# Computed redesign of a nanobody against a bacterial cold-shock domain

The target is a bacterial protein of the cold-shock DNA-binding family, and the binder is a nanobody (VHH) of 126 residues. Both chains are numbered sequentially from their first residue.

Target sequence: MLQEGKIKFFDSQKGFGFISPNEGNKDIFVHRNNVENLGFDQGLKDGEAVEFDVEETSKGLSAINVRSLA

Starting binder sequence: QVQLVESGGGLVQAGDSLRLSCAASGRGFSYYDMGWFRQALGKEREFVAVIRWYGDDTYYTDSVKGRFTISRDNAKNTVYLQMNSLKPEDTAVYYCARVFPGLDDVEDYADNADYWGQGTQVTVSS

A model of the two together, with the target as the first chain:
């Protein structure tokens, strides 16, 4: 189910970050590879609005199909 | 850049307590797992304790369970190790490490650490 949120933290060198969903209490892990149209070594900026789906993985919940709304 | 600075080590007698602190610089402290490791002279570095970024879950190596407590203060960017009932076998250099956050996997903390402190010596005399 598609959700919206804002980037809370993104480490562009390590290629991961966290999204604060607009609805819900928990930040959601995101890997760079799951962000649409993000170039190598690029990251998302703190506060950037995104839409995304949530997938349950063996390591927990992860954001997929992440797309900037800016 | 991230720096981790341990403090609180020293020379104590068996049965004493010590509290180690690890101050972290850099952004995003609250989004990483934090761990303590130790290395005795002539031995490989071994896992001691980890505290998860989410849910405050903690895990310990068997030899310290019930004696050591890991905790964190995200407002101060600091992780602690309370060490009670110290034994000579606890003598080591203790290292703080920042660990890549696992959503549910704790199998290999050392391999997922990206920054290490310089260490603080703990010596426990009999």
């Amino acid at each position: 189910m598609l959700q919206e949120g804002k980037i809370k933290f993104f480490d562009s060198q390590k290629g991961f970050g966290f999204i604060s969903p607009n609805e819900g209490n928990k930040d959601i892990f995101v890997h760079r590879n799951n962000v649409e149209n993000l170039g190598f070594d690029q990251g998302l900026k703190d506060g950037e609005a995104v839409e995304f789906d949530v997938e349950e993985t063996s390591k927990g919940l992860s954001a997929i199909n992440v797309r900037s709304l800016a | 850049q991230v720096q981790l600075v341990e403090s609180g080590g020293g020379l104590v007698q068996a049965g004493d307590s010590l509290r180690l602190s690890c101050a972290a610089s850099g952004r995003g402290f609250s989004y990483y797992d934090m761990g303590w490791f130790r290395q005795a002279l002539g031995k490989e570095r071994e896992f001691v304790a980890v505290i998860r970024w989410y849910g405050d879950d903690t895990y310990y190596t068997d030899s310290v369970k019930g004696r050591f407590t890991i905790s964190r203060d995200n407002a101060k960017n600091t992780v602690y190790l309370q060490m009670n009932s110290l034994k000579p076998e606890d003598t080591a250099v203790y290292y703080c490490a920042r660990v890549f956050p696992g959503l549910d996997d704790v199998e290999d903390y050392a391999d997922n650490a990206d920054y290490w402190g310089q260490g603080t010596q703990v010596t426990v005399s009999s």

All structures and binding outcomes reported here were computed, not measured. The site considered on the target combines strand residues K8, F9, F10, D11, F16, F18, F29 and L61 with loop residues K14, D27, D46 and K59. It is therefore rich in exposed aromatic rings, with lysines and aspartates around them. Cold-shock domains typically use such a surface to bind single-stranded nucleic acids. Each design below was compared with the best design up to that point, called the template.

## 1. W53->Y / G102->H / D111->N

Design 1 carried W53->Y in CDR2 with G102->H and D111->N in CDR3. The annotation reads: probably a better binder. The starting model gave no reliable placement, so its contacts could not be compared. In the new model, binder Y53 lay against target F18 and H102 against F29 and K59, while N111 made no lasting contact. Aromatic side chains at 53 and 102 plausibly suit this ring-rich surface, but the three replacements were not separated. All three entered the template.

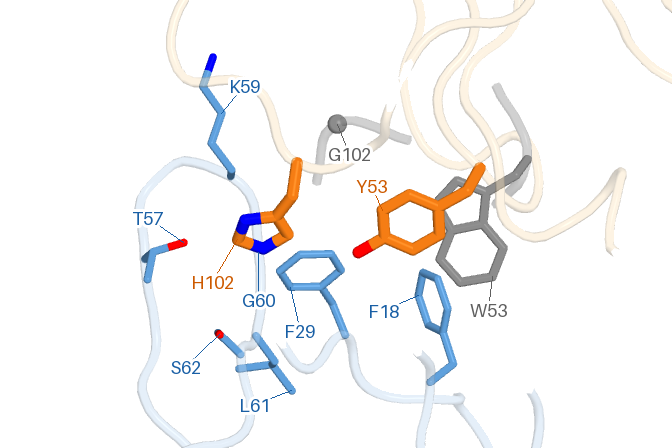
Close-up of W53->Y and G102->H, with the old side chains in gray, the new ones in orange and target residues, including F18, F29 and K59, in blue. Throughout, dashed lines are the polar contacts of just the one model drawn; the text counts only contacts that most of the models share.

## 2. F100->Y

Design 2 changed one CDR3 residue, F100->Y. The takeaway: binding was predicted to improve. F100 had packed against target K14 alone, whereas Y100 reached K14, F16 and F29. The ring was kept and a hydroxyl added, so the gain may reflect tyrosine's ability to combine aromatic packing with some polarity. Y100 was carried forward.

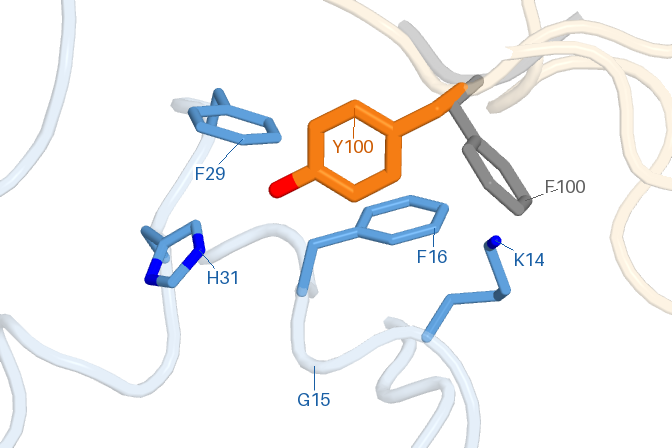
Close-up of F100->Y beside target residues K14, F16 and F29.

## 3. L103->Y

Design 3 tested L103->Y, also in CDR3. With this replacement made, predicted binding to the target went down. L103 had only grazed target K59, while Y103 packed against F29, T57 and K59. The contacts therefore do not explain the result: the larger side chain touched more of the target, yet the design was ranked lower. L103 stayed in the template.

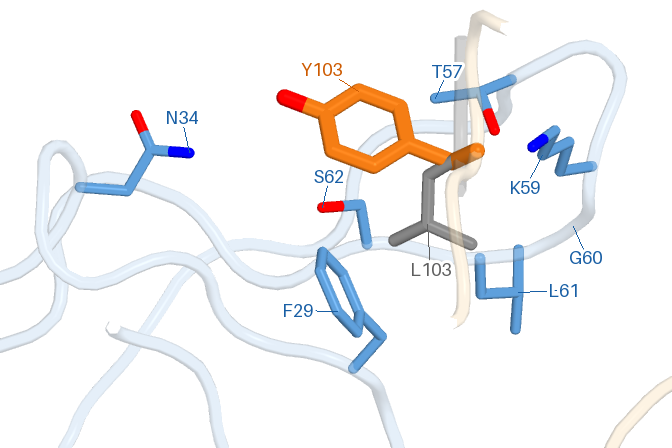
Close-up of L103->Y beside target residues F29, T57 and K59.

## 4. Y32->I / Y100->F / P101->L / D105->H

Design 4 combined Y32->I in CDR1 with Y100->F, P101->L and D105->H in CDR3. With these replacements, binding came out far weaker than the template's in the prediction, and no dependable pose remained. In the template, Y32 packed on target F9 and F16 and hydrogen-bonded to D11, Y100 covered K14, F16 and F29, and P101 lay on F16 and F29. D105 had no lasting contact. Isoleucine at 32 has neither an aromatic ring nor a hydroxyl, which may have contributed, but the individual effects are unresolved. The template was unchanged.

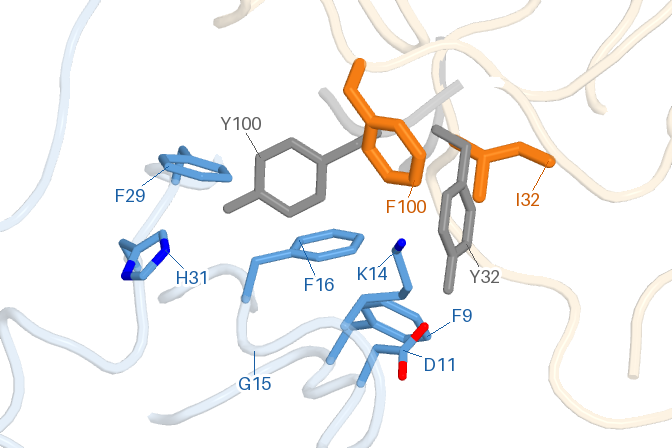
Close-up of Y32->I and Y100->F, the variant laid onto the earlier design's pose, with target residues F9, D11, K14, F16 and F29.

## 5. Y31->R / Y32->W / Y54->W / L103->F

Design 5 joined Y31->R and Y32->W in CDR1 to Y54->W in CDR2 and L103->F in CDR3. Predicted change in binding: a large decrease, again without a trustworthy pose. Y31 had packed on target F9, F18 and D27 and hydrogen-bonded to D27. Y32 had held F9, F16 and D11, Y54 had contacted and hydrogen-bonded to D27, and L103 had only brushed K59. None of the three tyrosine replacements keeps both a phenol ring and its hydroxyl, a possible reason for the loss. The template stood, and no single replacement can be blamed.

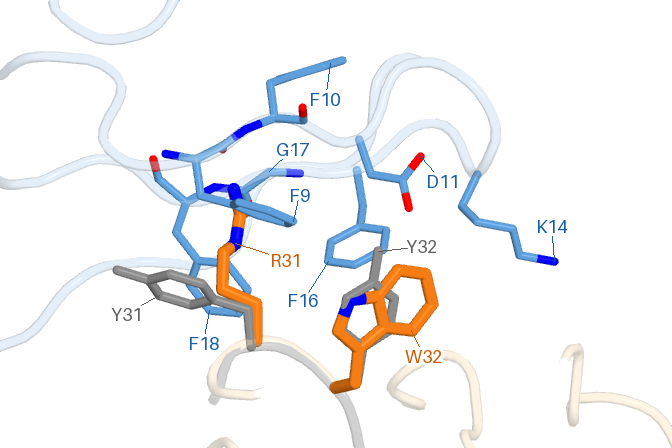
Close-up of Y31->R and Y32->W, the variant laid onto the earlier design's pose, with target residues F9, D11, F16 and F18.

## 6. R98->E / P101->G / D105->S

Design 6 placed three replacements in CDR3: R98->E, P101->G and D105->S. The binder bearing them was predicted to engage the target far less tightly than the template did, and its placement became unreliable. R98 had only skimmed target D11, P101 had packed on F16 and F29, and D105 had made no steady contact. Glycine has no side chain with which to cover those two rings, which may be part of the cause. The template kept R98, P101 and D105.

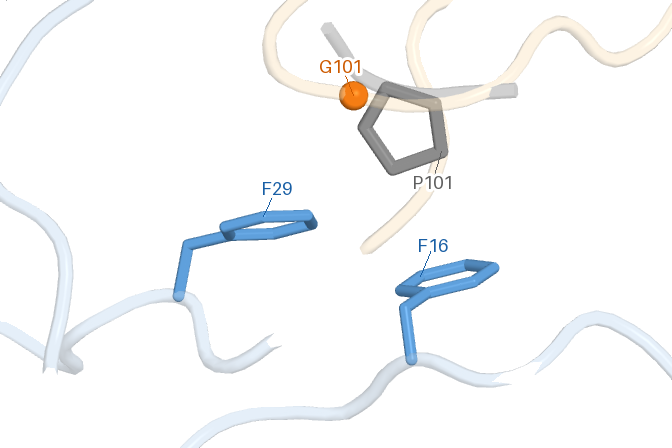
Close-up of P101->G beside target residues F16 and F29.

## 7. V106->A

Design 7 shortened one CDR3 side chain through V106->A. The annotation reads: probably a neutral change. Neither V106 nor A106 made a steady contact with the target, so trimming a side chain here plausibly removed nothing the interface used. The template retained V106.

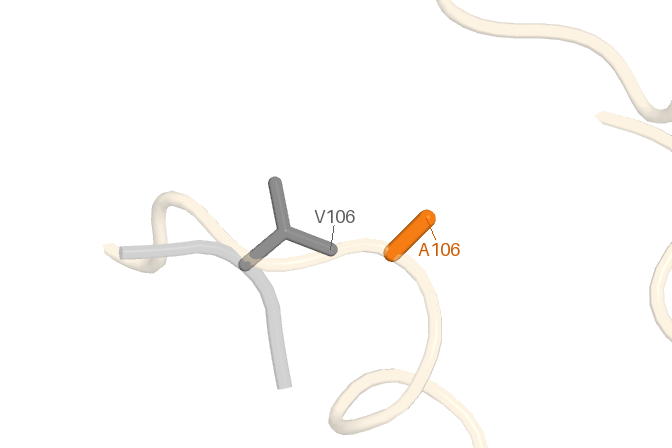
Close-up of V106->A, the old binder laid onto the new pose, with no target residue near enough to be drawn.

## 8. Y31->S

Design 8 changed Y31->S alone, in CDR1. The takeaway: predicted binding deteriorated greatly, and the model no longer gave a confident arrangement. Y31 had packed on target F9, F18 and D27 and hydrogen-bonded to D27. Serine keeps a hydroxyl but is small and has no ring, so it probably cannot replace the aromatic packing. Because this was a single replacement, the loss can be assigned to position 31. Y31 stayed.

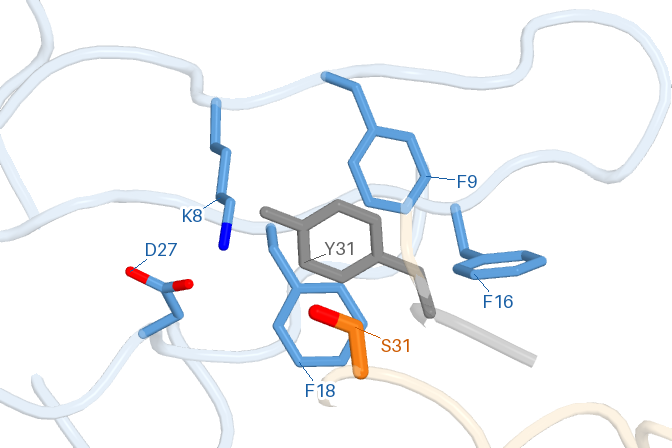
Close-up of Y31->S beside target residues F9, F18 and D27.

## 9. Y54->G / P101->V / L103->F / D104->K

Design 9 paired Y54->G in CDR2 with P101->V, L103->F and D104->K in CDR3. With these four made, predicted binding to the target went down. G54 lost the packing and hydrogen bond to target D27, and V101 no longer held F16 and F29. F103 packed on K59, but K104 made no steady contact where D104 had lightly touched S58 and K59. Elsewhere, Y100 lost F29 and H102 lost K59. Reduced cover of the target's aromatic rings is a reasonable explanation, though the four effects cannot be divided. The template was unchanged.

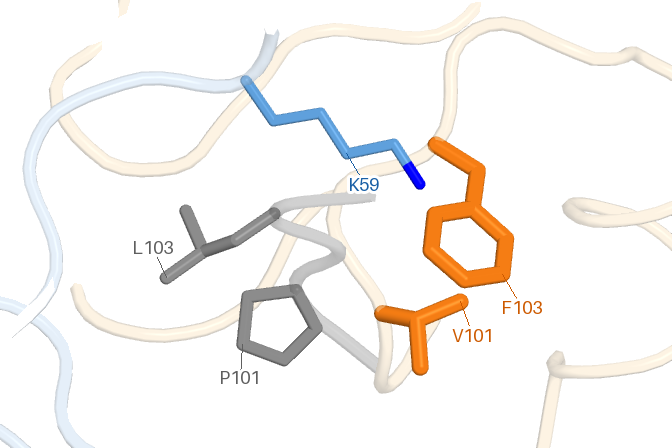
Close-up of P101->V and L103->F, the old binder laid onto the new pose, with target residue K59.

## 10. Y100->P

Design 10 made the single CDR3 replacement Y100->P. With it, binding came out far stronger than the template's in the prediction. P100 still packed on target K14 and F16 but gave up F29. Nearby, P101 gained F18 and the backbone of N112 gained a hydrogen bond to K14. There were costs: R52 lost a hydrogen bond to the backbone of K59, Y54 lost its contacts with D27, and D114 came close to the like-charged D11. The smaller proline may have let neighboring residues approach the target more closely. P100 replaced Y100 in the template.

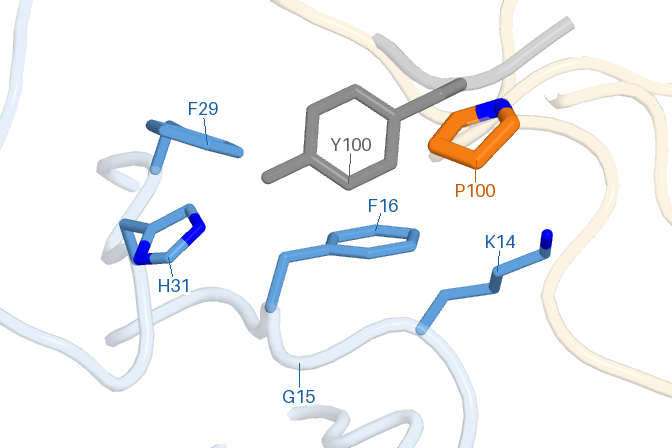
Close-up of Y100->P beside target residues K14, F16 and F29.

## 11. R27->H / Y31->Q / P100->D / N112->Y

Design 11 combined R27->H and Y31->Q in CDR1 with P100->D and N112->Y in CDR3. Predicted change in binding: a large decrease, with no credible pose. In the template, R27 packed on target F9 and formed a salt bridge with D46, Y31 held F9, F18 and D27, P100 packed on K14 and F16, and the N112 backbone hydrogen-bonded to K14. Glutamine is polar but not aromatic, so it probably could not replace Y31's packing. The other contributions remain unknown, and the template stood.

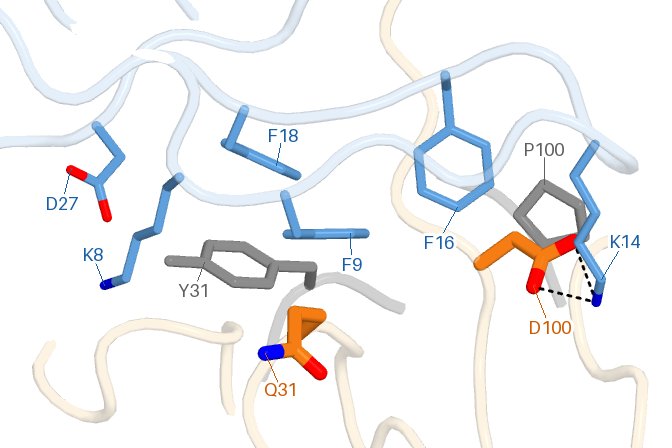
Close-up of Y31->Q and P100->D beside target residues F9, K14, F16, F18 and D27.

## 12. R27->G / G28->A / D104->E

Design 12 carried R27->G and G28->A in CDR1 and D104->E in CDR3. The binder bearing them was predicted to engage the target less tightly than the template did. G27 lost both the packing on target F9 and the salt bridge with D46. A28 packed on F9 where G28 had only grazed it, and R52 gained packing on K59, but E104 barely reached K59, with which D104 had formed a salt bridge. Losing the positive charge opposite D46 may have outweighed the gains. None of the three was kept.

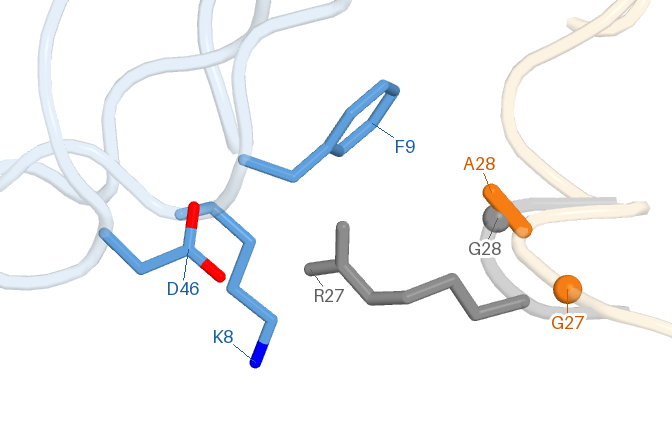
Close-up of R27->G and G28->A beside target residues K8, F9 and D46.

## 13. Y53->L / P100->D / N112->E / D114->E

Design 13 joined Y53->L in CDR2 to P100->D, N112->E and D114->E in CDR3. The annotation reads: probably a much worse binder. L53 still packed on target F18, and both D100 and E114 formed salt bridges with K14. However, D100 lost F16, E112 lost the backbone hydrogen bond to K14, P101 lost F18 and H102 lost K59. D104 gained packing on K59, while R52 came near that like-charged lysine. The added charge pairs apparently did not repay the lost contacts, although the four replacements cannot be ranked. The template was unchanged.

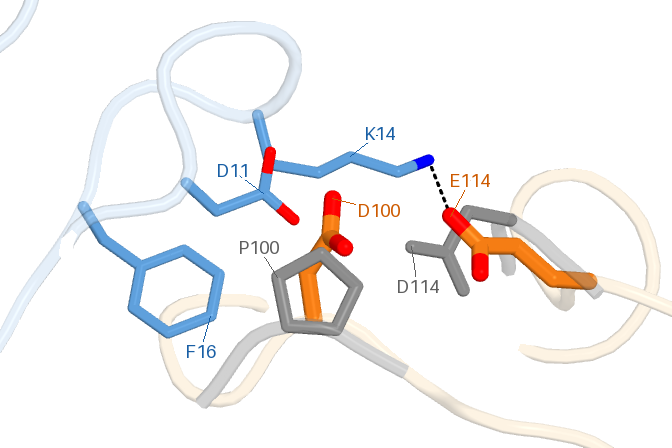
Close-up of P100->D and D114->E beside target residues D11, K14 and F16.

## 14. R27->F / Y32->D / P101->R / D114->Y

Design 14 placed R27->F and Y32->D in CDR1 with P101->R and D114->Y in CDR3. The takeaway: predicted binding deteriorated greatly, and the pose was no longer dependable. The template had R27 on target F9 and D46, Y32 on F9, F16 and D11, and P101 across F16, F18 and F29. D114 packed on K14 while lying near D11. Aspartate at 32 would put a negative charge where tyrosine had hydrogen-bonded to the acidic D11, a likely but unisolated problem. The template remained.

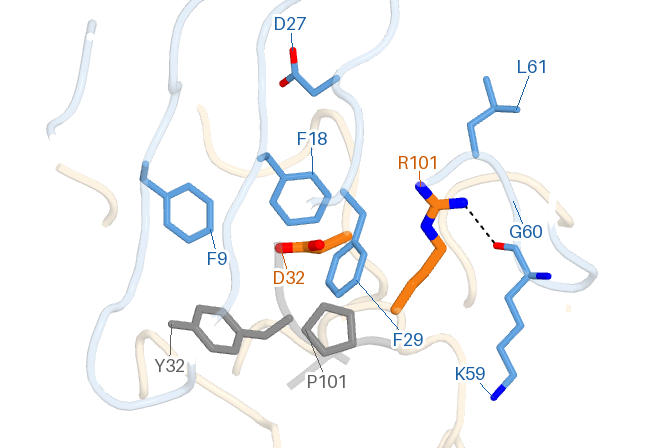
Close-up of Y32->D and P101->R beside target residues F9, F18 and F29.

## 15. S30->R / R52->G / Y54->D / V99->I

Design 15 combined S30->R in CDR1, R52->G and Y54->D in CDR2, and V99->I in CDR3. With these made, predicted binding to the target went up. None of the new residues made a steady target contact, and among the old ones only Y54 had touched the target, lightly, at K59. Elsewhere, the L103 backbone gained a hydrogen bond to K59, while D104 lost its salt bridge with that residue. These contacts do not clearly account for the improvement, nor do they show which replacement mattered. All four entered the template.

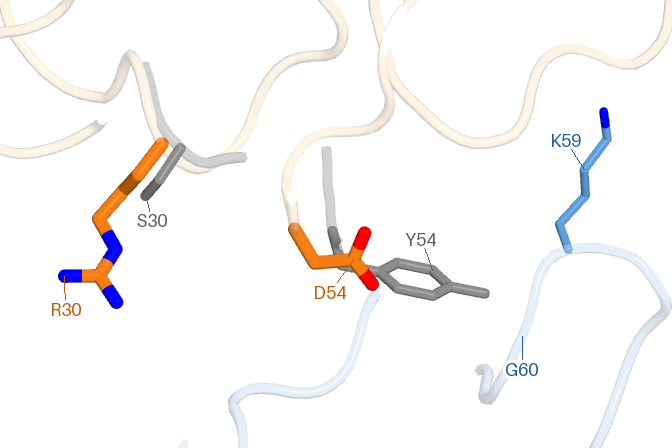
Close-up of S30->R and Y54->D beside target residues K59 and G60.

## 16. N112->D

Design 16 changed N112->D alone, in CDR3. With it, binding came out about equal to the template's in the prediction. The residue's backbone hydrogen bond to target K14 was present before and after. Since that contact does not come from the side chain, the exchange plausibly had little to disturb. The template kept N112.

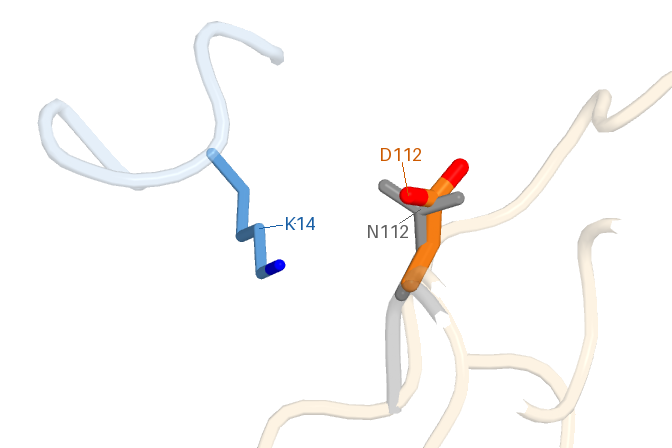
Close-up of N112->D beside target residue K14.

## 17. Y31->V / P100->T / L103->E

Design 17 paired Y31->V in CDR1 with P100->T and L103->E in CDR3. Predicted change in binding: a large decrease, with no settled pose. Y31 had packed on target F9, F18 and D27 and hydrogen-bonded to D27, P100 had covered K14 and F16, and the L103 backbone had hydrogen-bonded to K59. Valine lacks both the ring and the hydroxyl of Y31, a probable contributor, but the trio was not separated. The template stood.

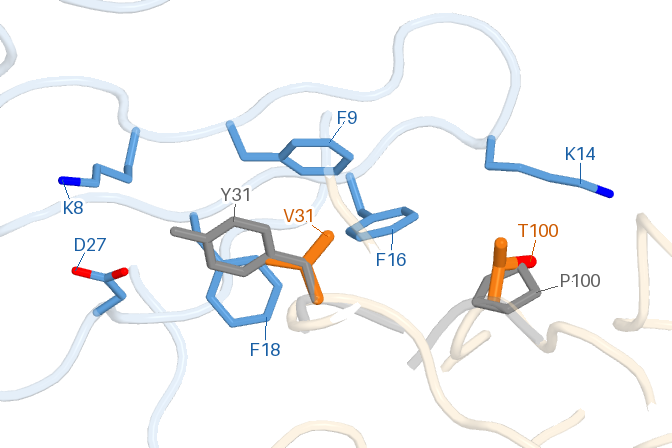
Close-up of Y31->V and P100->T, the variant laid onto the earlier design's pose, with target residues F9, K14, F16, F18 and D27.

## 18. Y31->H

Design 18 tested Y31->H alone. The binder bearing it was predicted to engage the target far less tightly than the template did. H31 still packed on target F9 and F18 but lost both the packing and the hydrogen bond to D27, and R27 no longer packed on F9. An aromatic ring alone therefore seems insufficient here, and the polar contact with D27 probably matters too. Y31 stayed.

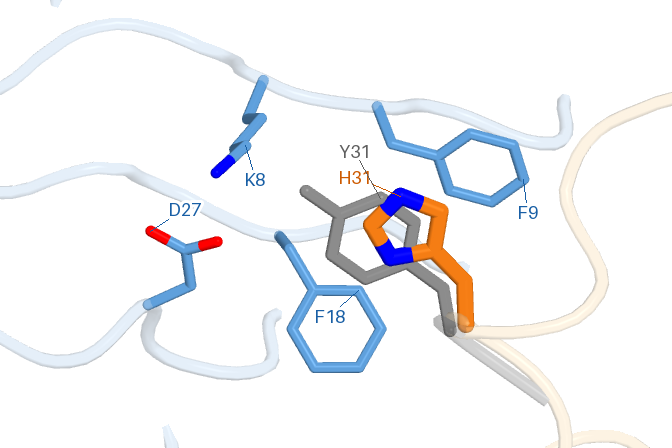
Close-up of Y31->H beside target residues F9, F18 and D27.

## 19. P101->L / H102->D / D114->W

Design 19 carried three CDR3 replacements: P101->L, H102->D and D114->W. The annotation reads: probably a much worse binder, and the model offered no reliable placement. P101 had packed on target F16, F18 and F29, H102 on F29 and K59, and D114 on K14. Aspartate at 102 has no ring to set against F29, which may have contributed, but the losses cannot be apportioned. The template was unchanged.

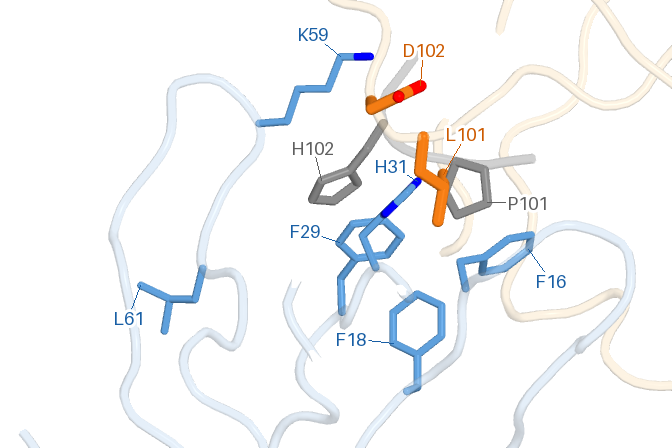
Close-up of P101->L and H102->D beside target residues F16, F18, F29 and K59.

## Best design and what the target favors

The best-ranked design was therefore design 15, which also contains the replacements accepted in designs 1 and 10. It was predicted to bind far better than the starting binder, with a confident modelled interface.

Final binder sequence: QVQLVESGGGLVQAGDSLRLSCAASGRGFRYYDMGWFRQALGKEREFVAVIGYDGDDTYYTDSVKGRFTISRDNAKNTVYLQMNSLKPEDTAVYYCARIPPHLDDVEDYANNADYWGQGTQVTVSS

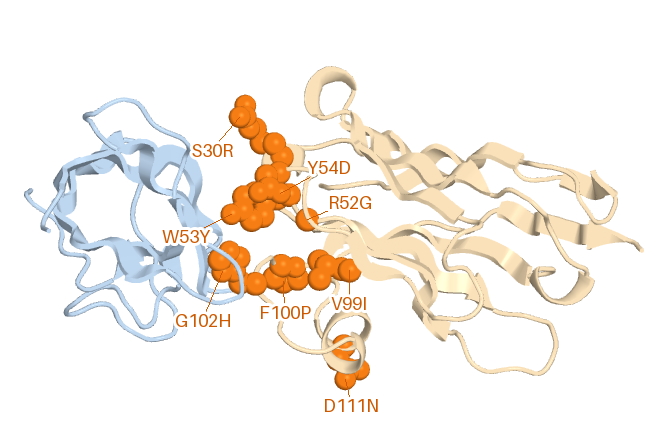
The whole final complex, with the target in pale blue, the binder in pale orange and the side chains that differ from the start shown as orange spheres.

The predictions favor a binder that covers the target's phenylalanines and also satisfies the charged residues around them. Position 31 gives the clearest lesson. Tyrosine packs on F9 and F18 and hydrogen-bonds to D27, and both serine and histidine, each tested alone, brought large predicted losses. Y32 appears to play a similar role at F9, F16 and D11, but its replacements were tested only in groups. R27 suits F9 and the acidic D46; its replacements also came in company, so its own share is uncertain.

In CDR3, position 100 favored tyrosine over phenylalanine, then proline over tyrosine. P101 covers F16, F18 and F29, and every group that replaced it was predicted to do worse. Aromatic residues at 53 and 102 fit F18 and F29, although they arrived together. At 103, leucine was preferred to tyrosine despite tyrosine's wider contact, so more contact is not automatically better. Position 112 tolerated asparagine or aspartate while its backbone held K14, and V106 could be trimmed without predicted cost.

The predictions advise against removing Y31's ring or its link to D27, and they give reason for caution about placing acidic groups near D11 or trading aromatic cover for extra salt bridges at K14. D114 remains a compromise, packing on K14 while lying close to the like-charged D11. The benefit of the group at 30, 52, 54 and 99 is still unexplained by direct contacts.